User: The target is UPF0102 protein GX955_03260 from Treponema sp.

Target sequence: MQKLKSTPLSTSEKGKKGEERAVRYLVEKNYEILEQNWRTRKGEIDIIAKQDECIIFVEVKTIPKGNIDTLSRLLDKQKQEKILKTAKYYLENNRQYSNYYIRFDVLVMGLASLEEVYHIENAFLE

Starting minibinder: SEKEEFLEKIKEYFASLNFSKDRKKFIDEFFSSEEFKSLFSENLEKLLKAKESGASEEEIQEVKSKARLAVLIAFNKYVQKQQQQ

Folding the sequences together gives this model.
């Protein structure tokens, strides 16, 4: 018999739980998960997924207040450029997807409730 | 007209995006919705006021970019609201 101790989640553990919920959300929506936390010298992508003939590069964000209306102020152009470069590197190393469409999405998780998911398709352009 | 051109550019922007099938089917409905019409009018007014005040071309493009982003966020929010019923 296993008894689990209940402990408060750290910031790192909340981030991990948010990403796990994001993956579960995408699977529920019939996305195929290709990579999680894909790291290279060029950068990192939280989730790489596939749906139909589209490769989707996903950033998972946790917003303290959960206010989606302020998302436009949270889009970091410098980070977007790094994600775009990292995505290009992925595609160069996965030529089976050369004829696929690509999309960049953001999944927004609430800090108070990680079960609340807001999915922004096409959050930024390459 | 300025209004027609601004609307067409927003629609062209949406046509260039790769929405999932679940969301693509809501595009026409969204452009007919009060949510879009209100947002469009607000951003059209900002654009016209910027032009009347002699704003630079860079400032004009920033207003347009912010409008497109605002419409995109509103669309995604609109679709999720419809699916939650």
């Amino acid at each position: 018999m296993q008894k689990l101790k209940s402990t408060p989640l750290s910031t790192s553990e909340k981030g991990k739980k948010g990403e796990e919920r994001a993956v579960r959300y995408l699977v529920e929506k019939n996305y195929e998960i290709l990579e999680q936390n894909w790291r290279t010298r060029k950068g990192e992508i939280d989730i790489i997924a596939k749906q139909d003939e589209c490769i989707i590069f996903v950033e998972v964000k946790t917003i303290p207040k959960g206010n989606i209306d302020t998302l436009s102020r949270l889009l970091d152009k410098q980070k977007q450029e790094k994600i775009l470069k990292t995505a290009k590197y992925y595609l160069e190393n996965n030529r089976q997807y050369s004829n696929y469409y690509i999309r960049f999405d953001v999944l927004v998780m609430g800090l108070a409730s990680l079960e609340e998911v807001y999915h922004i398709e096409n959050a930024f352009l390459e | 007209s300025e209004k027609e051109e601004f609307l067409e550019k927003i629609k062209e922007y949406f046509a260039s995006l790769n929405f999932s099938k679940d969301r693509k089917k809501f595009i026409d409905e969204f452009f007919s919705s009060e949510e879009f019409k209100s947002l469009f009018s607000e951003n059209l007014e900002k654009l016209l006021k910027a032009k009347e005040s002699g704003a630079s071309e860079e400032e004009i493009q920033e207003v347009k970019s912010k409008a497109r982003l605002a419409v995109l966020i509103a669309f995604n929010k609109y679709v999720q609201k419809q699916q939650q019923q």

Reply: All structures and outcomes here are computed predictions, not measurements.

User: The first design mutates the binder with p.Leu17Ile, p.Phe19Leu and p.Gln80Leu. Leu17 rests on target Asn122 and Leu125, and Phe19 on Glu121. Gln80 touches target Tyr118 and hydrogen-bonds to the Val117 and His119 backbone. What is the expected effect?

Reply: Binding is expected to diminish greatly. Ile17 keeps only target Asn122, Leu19 merely grazes the surface, and Leu80 keeps Tyr118 but loses the hydrogen bonds. Thinner packing may contribute.

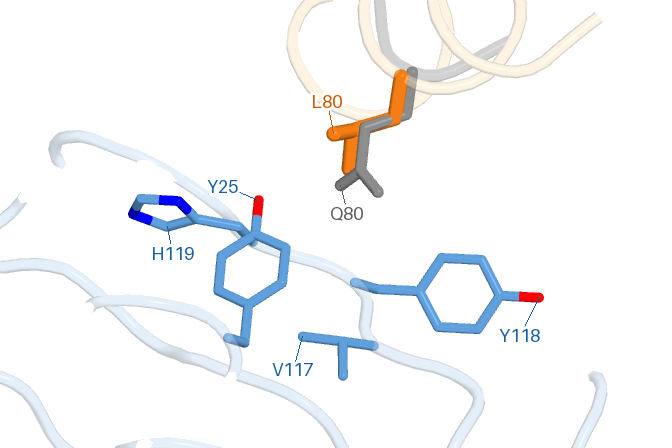
Binder p.Gln80Leu near target Val117, Tyr118 and His119, with the old side chain gray, the new orange and target residues blue. Only one of the repeated predictions is pictured each time, with dashes for its possible hydrogen bonds; the text counts only contacts that most of the models share.

User: What happens with p.Leu17Met, p.Leu69Gln and p.Asn76Asp? Binder Leu69 touches target Ser72, while Asn76 meets Ile120 and hydrogen-bonds to the Glu121 backbone.

Reply: Predicted binding gets much weaker, with no reliable pose. Aspartate lacks asparagine's hydrogen-bond donor and may be repelled by target Glu121.

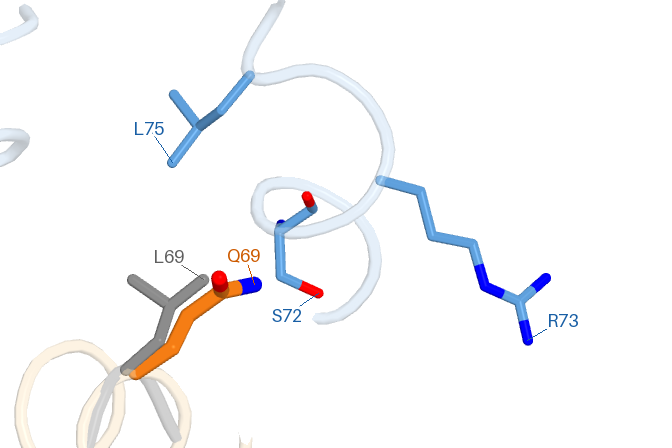
Binder p.Leu69Gln, overlaid on the earlier pose, near target Ser72.

User: Tighter, looser or the same with p.Leu17Glu, p.Asn18Glu and p.Lys77His? Binder Asn18 touches target Tyr101 and hydrogen-bonds to the Ile102 backbone, while its own backbone bonds to Arg103 and Asn122. Lys77 contacts target Ile68 and Tyr118 and forms a salt bridge with Asp69.

Reply: Far looser, by prediction, and the placement is uncertain. Two added negative charges may suit this closely fitted loop poorly.

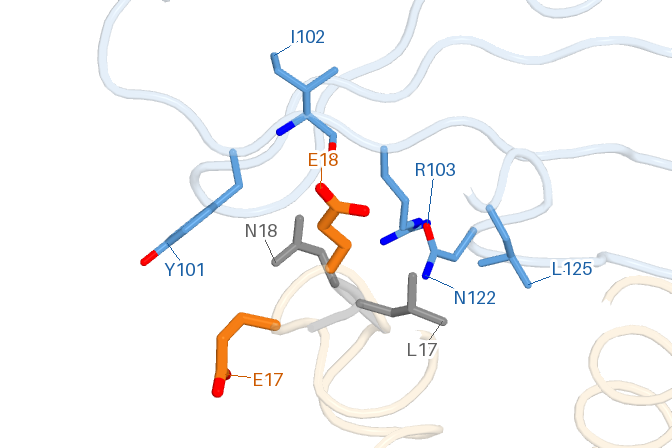
Binder p.Asn18Glu and p.Leu17Glu near target Tyr101, Ile102 and Leu125.

User: Binder Ser20 hydrogen-bonds to target Glu121 through both backbone and side chain. Claim: a design with p.Leu17Val, p.Ser20Thr and p.Asn76Ser binds about as well as the incumbent, still the starting design. True or false?

Reply: False; it is predicted to bind far worse, without a dependable pose. Binder Ser76 may fall short of the target backbone, and branched residues may strain the loop.

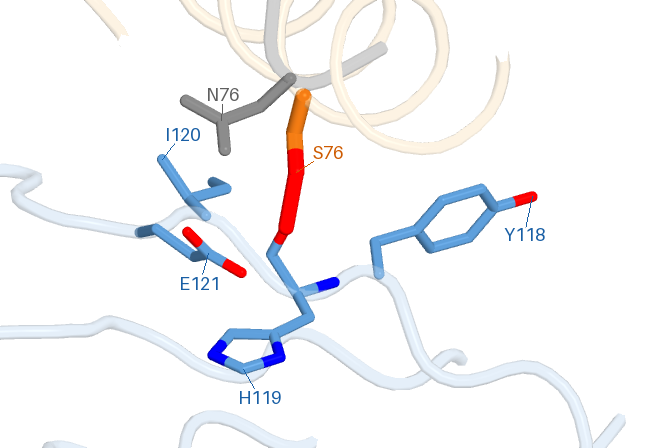
Binder p.Asn76Ser near target Ile120 and Glu121.

User: Binder Arg23, in helix 2, forms a salt bridge with target Glu121 and hydrogen-bonds to the His119 backbone. What should I expect from p.Asn18Val, p.Phe19Tyr and p.Arg23Tyr?

Reply: Expect greatly diminished binding, with no settled pose. Valine cannot make binder Asn18's side-chain hydrogen bond, one possible cause among the three mutations.

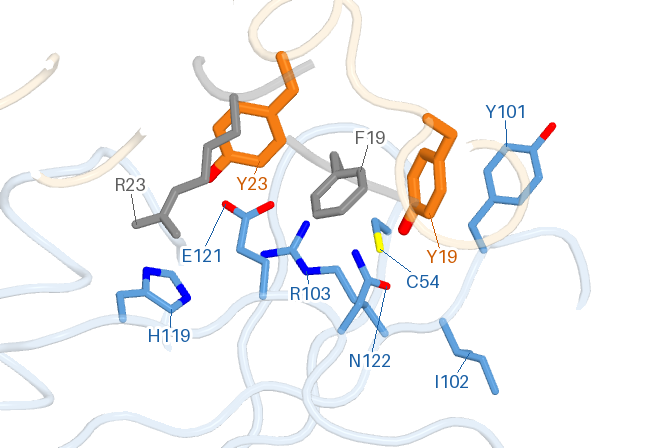
Binder p.Phe19Tyr and p.Arg23Tyr, overlaid on the earlier pose, near target His119 and Glu121.

User: What if we go with p.Ser20Arg, p.Leu72Ile and p.Asn76His? Binder Leu72 leans on target Asn122.

Reply: Modelled binding weakens sharply, and no trustworthy complex emerges. Larger residues at binder positions 20 and 76 may crowd target Glu121.

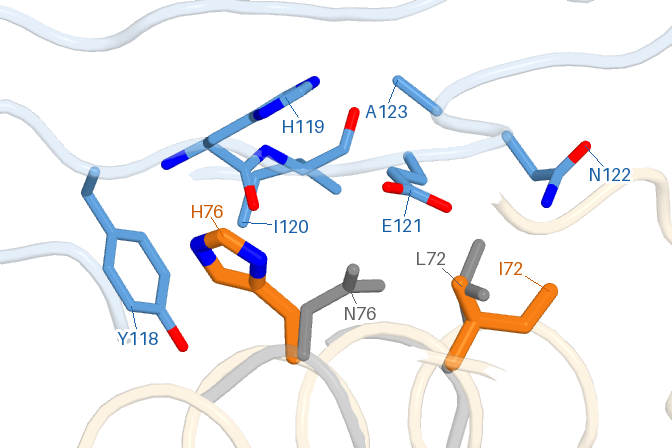
Binder p.Asn76His and p.Leu72Ile, overlaid on the earlier pose, near target Glu121 and Asn122.

User: Give a verdict on p.Phe19Trp, p.Arg23Tyr and p.Gln80His, which replace binder residues lying along the target's Val117 to Glu121 strand.

Reply: Tighter, as predicted, so this becomes the incumbent. Trp19 covers target Asn122 as well as Glu121. Tyr23 gives up the salt bridge but keeps the His119 backbone bond and Glu121 packing. His80 keeps only Tyr118. Binder Asn18, Leu69 and Lys77 also lose some contact. Broader aromatic packing may outweigh these losses, though no single mutation can take the credit.

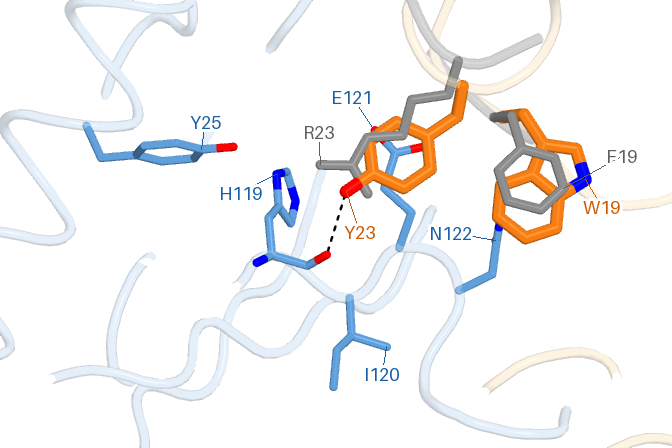
Binder p.Arg23Tyr and p.Phe19Trp near target His119, Glu121 and Asn122.

User: True or false: p.Ser20Leu, p.Tyr23Phe and p.Lys77Arg leave binding about equal? The current residues bond to target Glu121, His119 and Asp69, respectively.

Reply: False; predicted binding is worse. The binder shifts, with Phe23 against target Leu125 and Glu126, Leu20 brushing Leu125, and Arg77 lacking a steady partner. Removing both hydroxyls probably loosens its hold on the strand.

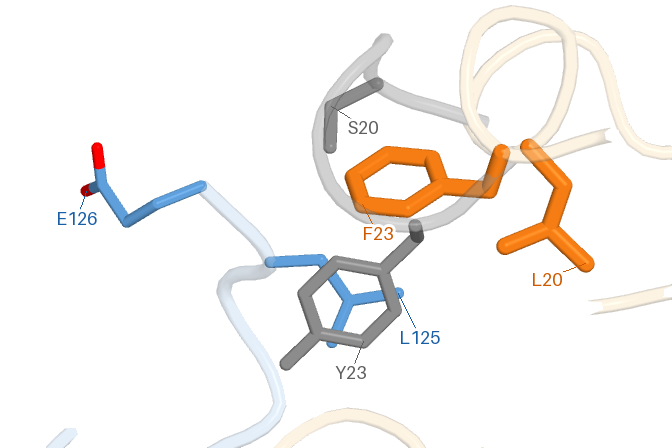
Binder p.Tyr23Phe and p.Ser20Leu, with the old binder overlaid on the new pose, near target Leu125 and Glu126.

User: What is the expected effect of p.Leu17Glu, p.Tyr23Arg and p.His80Asn? These positions now touch target Asn122, His119 and Glu121, and Tyr118, respectively.

Reply: A large drop in binding is expected. Yet those contacts persist, Asn80 adds a hydrogen bond to the target His119 backbone, and binder Leu72 reaches Ala123. The contacts do not explain the drop.

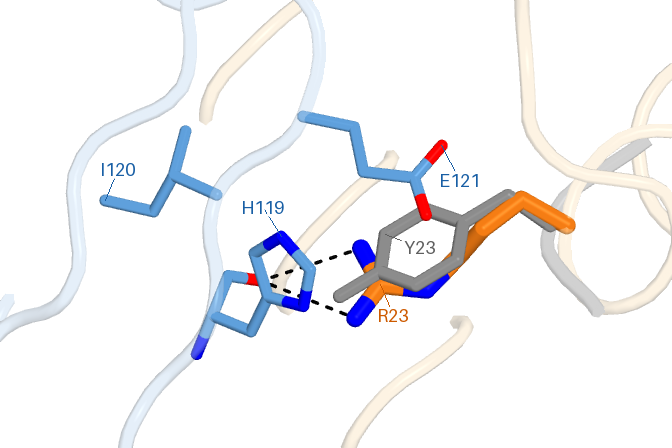
Binder p.Tyr23Arg near target His119 and Glu121.

User: What happens with p.Tyr23Glu, p.Leu69Asp and p.Leu72Ile? Binder Tyr23 lies on target Glu121, Leu69 skims Leu75, and Leu72 meets Asn122.

Reply: Binding is predicted to get much weaker, with the pose unresolved. Binder Glu23 would plausibly repel target Glu121.

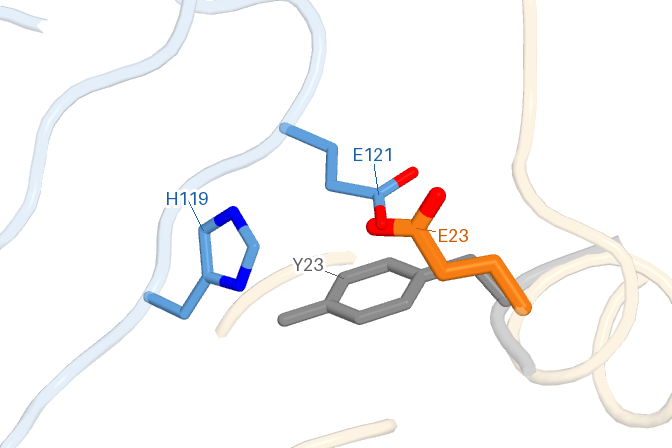
Binder p.Tyr23Glu, overlaid on the earlier pose, near target His119 and Glu121.

User: Your verdict on p.Tyr13His, p.Ala70Asp and p.Leu72Val? Binder Tyr13 touches target Leu125, Ala70 has no steady partner, and Leu72 touches Asn122.

Reply: Tighter in the prediction, making this the new incumbent. His13 only grazes target Leu125, Asp70 makes no lasting contact, and Val72 keeps Asn122. Binder Lys77 loses its Ile68 contact. Nothing in these contacts accounts for the gain.

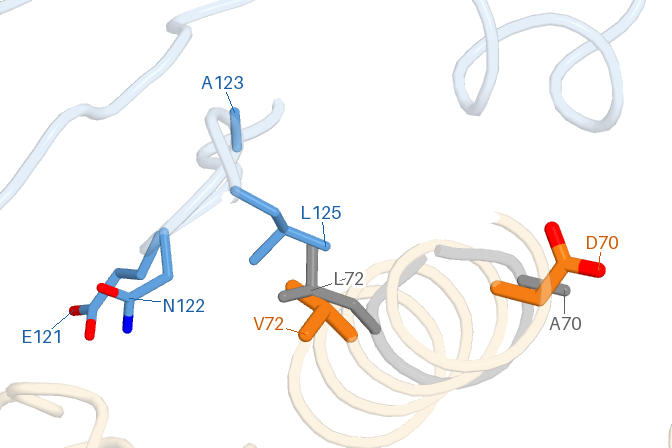
Binder p.Leu72Val and p.Ala70Asp, shown with target Asn122 and Ala123.

User: Claim: p.Phe26Tyr, p.Lys77Leu and p.Gln84Asn match the incumbent. Of these binder residues, only Lys77 steadily engages the target, at Asp69.

Reply: True, predicted binding is about equal, so the incumbent stays. Leu77 settles against target Ile68 and Tyr118, while Tyr26 and Asn84 find no steady partner. Hydrophobic packing may offset the lost salt bridge.

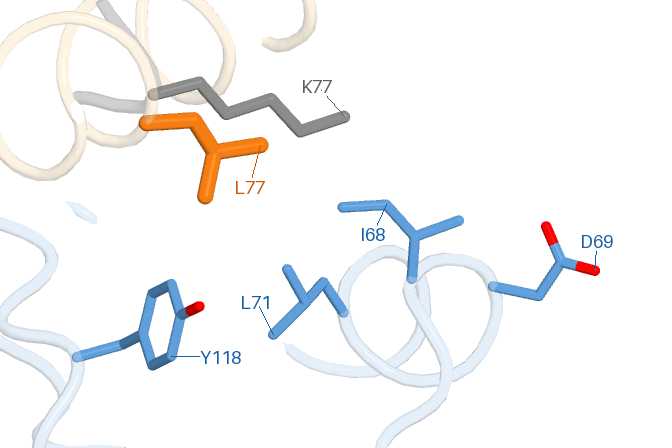
Binder p.Lys77Leu near target Ile68, Asp69 and Tyr118.

User: What should I expect from p.Ser20Val, p.Tyr23Asn and p.His80Gln? The present residues contact target Glu121, His119 and Tyr118.

Reply: Greatly diminished binding is expected, with no credible pose. Binder Val20 has no hydroxyl, and Asn23 is probably too short to reach the target backbone.

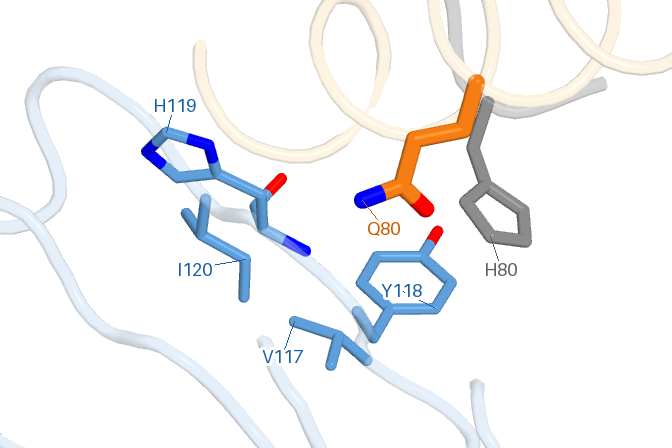
Binder p.His80Gln, overlaid on the earlier pose, near target Tyr118.

User: And if we go with p.Trp19Gln, p.Tyr23Leu and p.Leu69Met? Both binder aromatics rest on target Glu121, while Leu69 brushes Ser72 and Ala123.

Reply: Computed binding gets far weaker, and the docking is uncertain. Losing both rings and the tyrosine hydroxyl could leave too little grip.

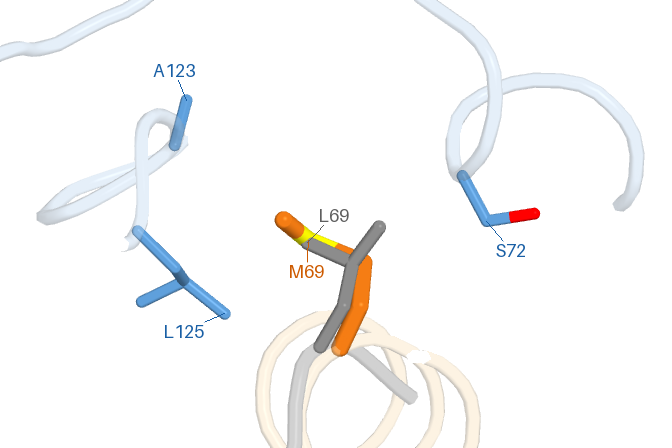
Binder p.Leu69Met, overlaid on the earlier pose, near target Ser72 and Ala123.

User: Tighter, looser or the same with p.Asn18Trp, p.Lys21Asn and p.Arg68Tyr? Binder Asn18 engages target Tyr101 to Arg103, Lys21 grazes Asp52, and Arg68 has no regular contact.

Reply: Much looser, the prediction says, with no firm placement. Tryptophan may be too bulky for binder Asn18's site.

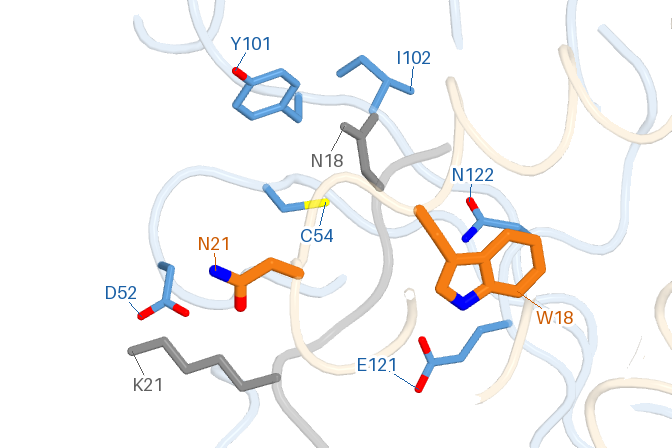
Binder p.Asn18Trp and p.Lys21Asn near target Asp52, Tyr101 and Ile102.

User: Claim: p.Asn18Phe, p.Trp19Lys and p.Val72Ser bind like the incumbent. Binder Asn18 bonds to target Ile102, and Trp19 and Val72 both touch Asn122.

Reply: False; binding is predicted to be far worse, without a convincing pose. Phenylalanine cannot make that side-chain bond, and the other mutations probably reduce packing.

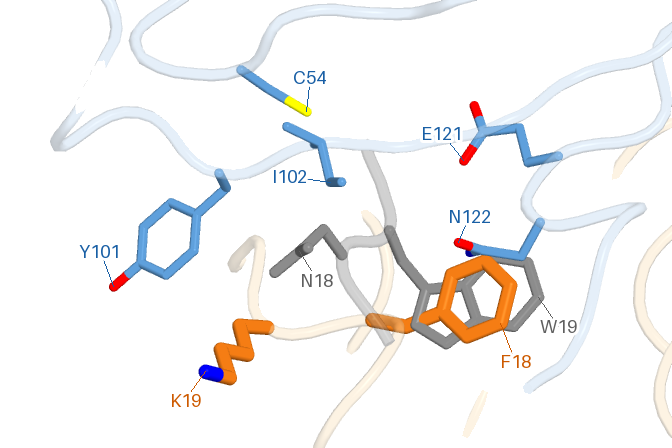
Binder p.Asn18Phe and p.Trp19Lys, overlaid on the earlier pose, near target Ile102 and Asn122.

User: Which design is best overall?

Reply: The one carrying p.Tyr13His, p.Phe19Trp, p.Arg23Tyr, p.Ala70Asp, p.Leu72Val and p.Gln80His. It is predicted to bind far better than the start, with a confidently modelled interface.

Final sequence: SEKEEFLEKIKEHFASLNWSKDYKKFIDEFFSSEEFKSLFSENLEKLLKAKESGASEEEIQEVKSKARLDVVIAFNKYVHKQQQQ

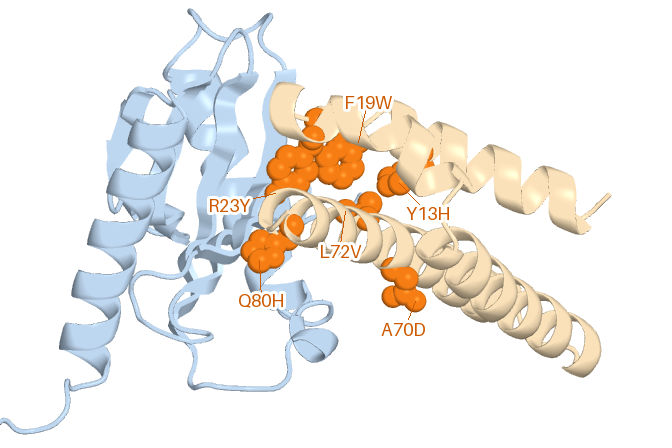
The final complex, with the target pale blue, the binder pale orange and side chains that differ from the start as orange spheres.

User: What does this target want from a binder?

Reply: The predictions favor gripping the target's Tyr118 to Asn122 stretch with backbone hydrogen bonds and broad packing, though mutations came in groups, so individual roles are inferred.

In the binder's loop, they favor hydrophobic Leu17 against target Asn122 and Leu125, compact polar Asn18 at the Ile102 backbone, large aromatic Trp19 over Glu121 and Asn122, and small Ser20 bonding to Glu121. Nearby, Tyr23 offers both a ring and a hydrogen bond to the target His119 backbone.

In binder helix 4, they favor Val72 on target Asn122, Ile73 on Ser72, Asn76 bonding to the Glu121 backbone, and His80 against Tyr118. Position 77 appears to accept either lysine for a salt bridge or leucine for packing.

They argue against acidic residues near target Glu121 and against replacing binder Leu17, Asn18, Ser20 or Asn76, since every design that changes one of these is predicted to bind worse.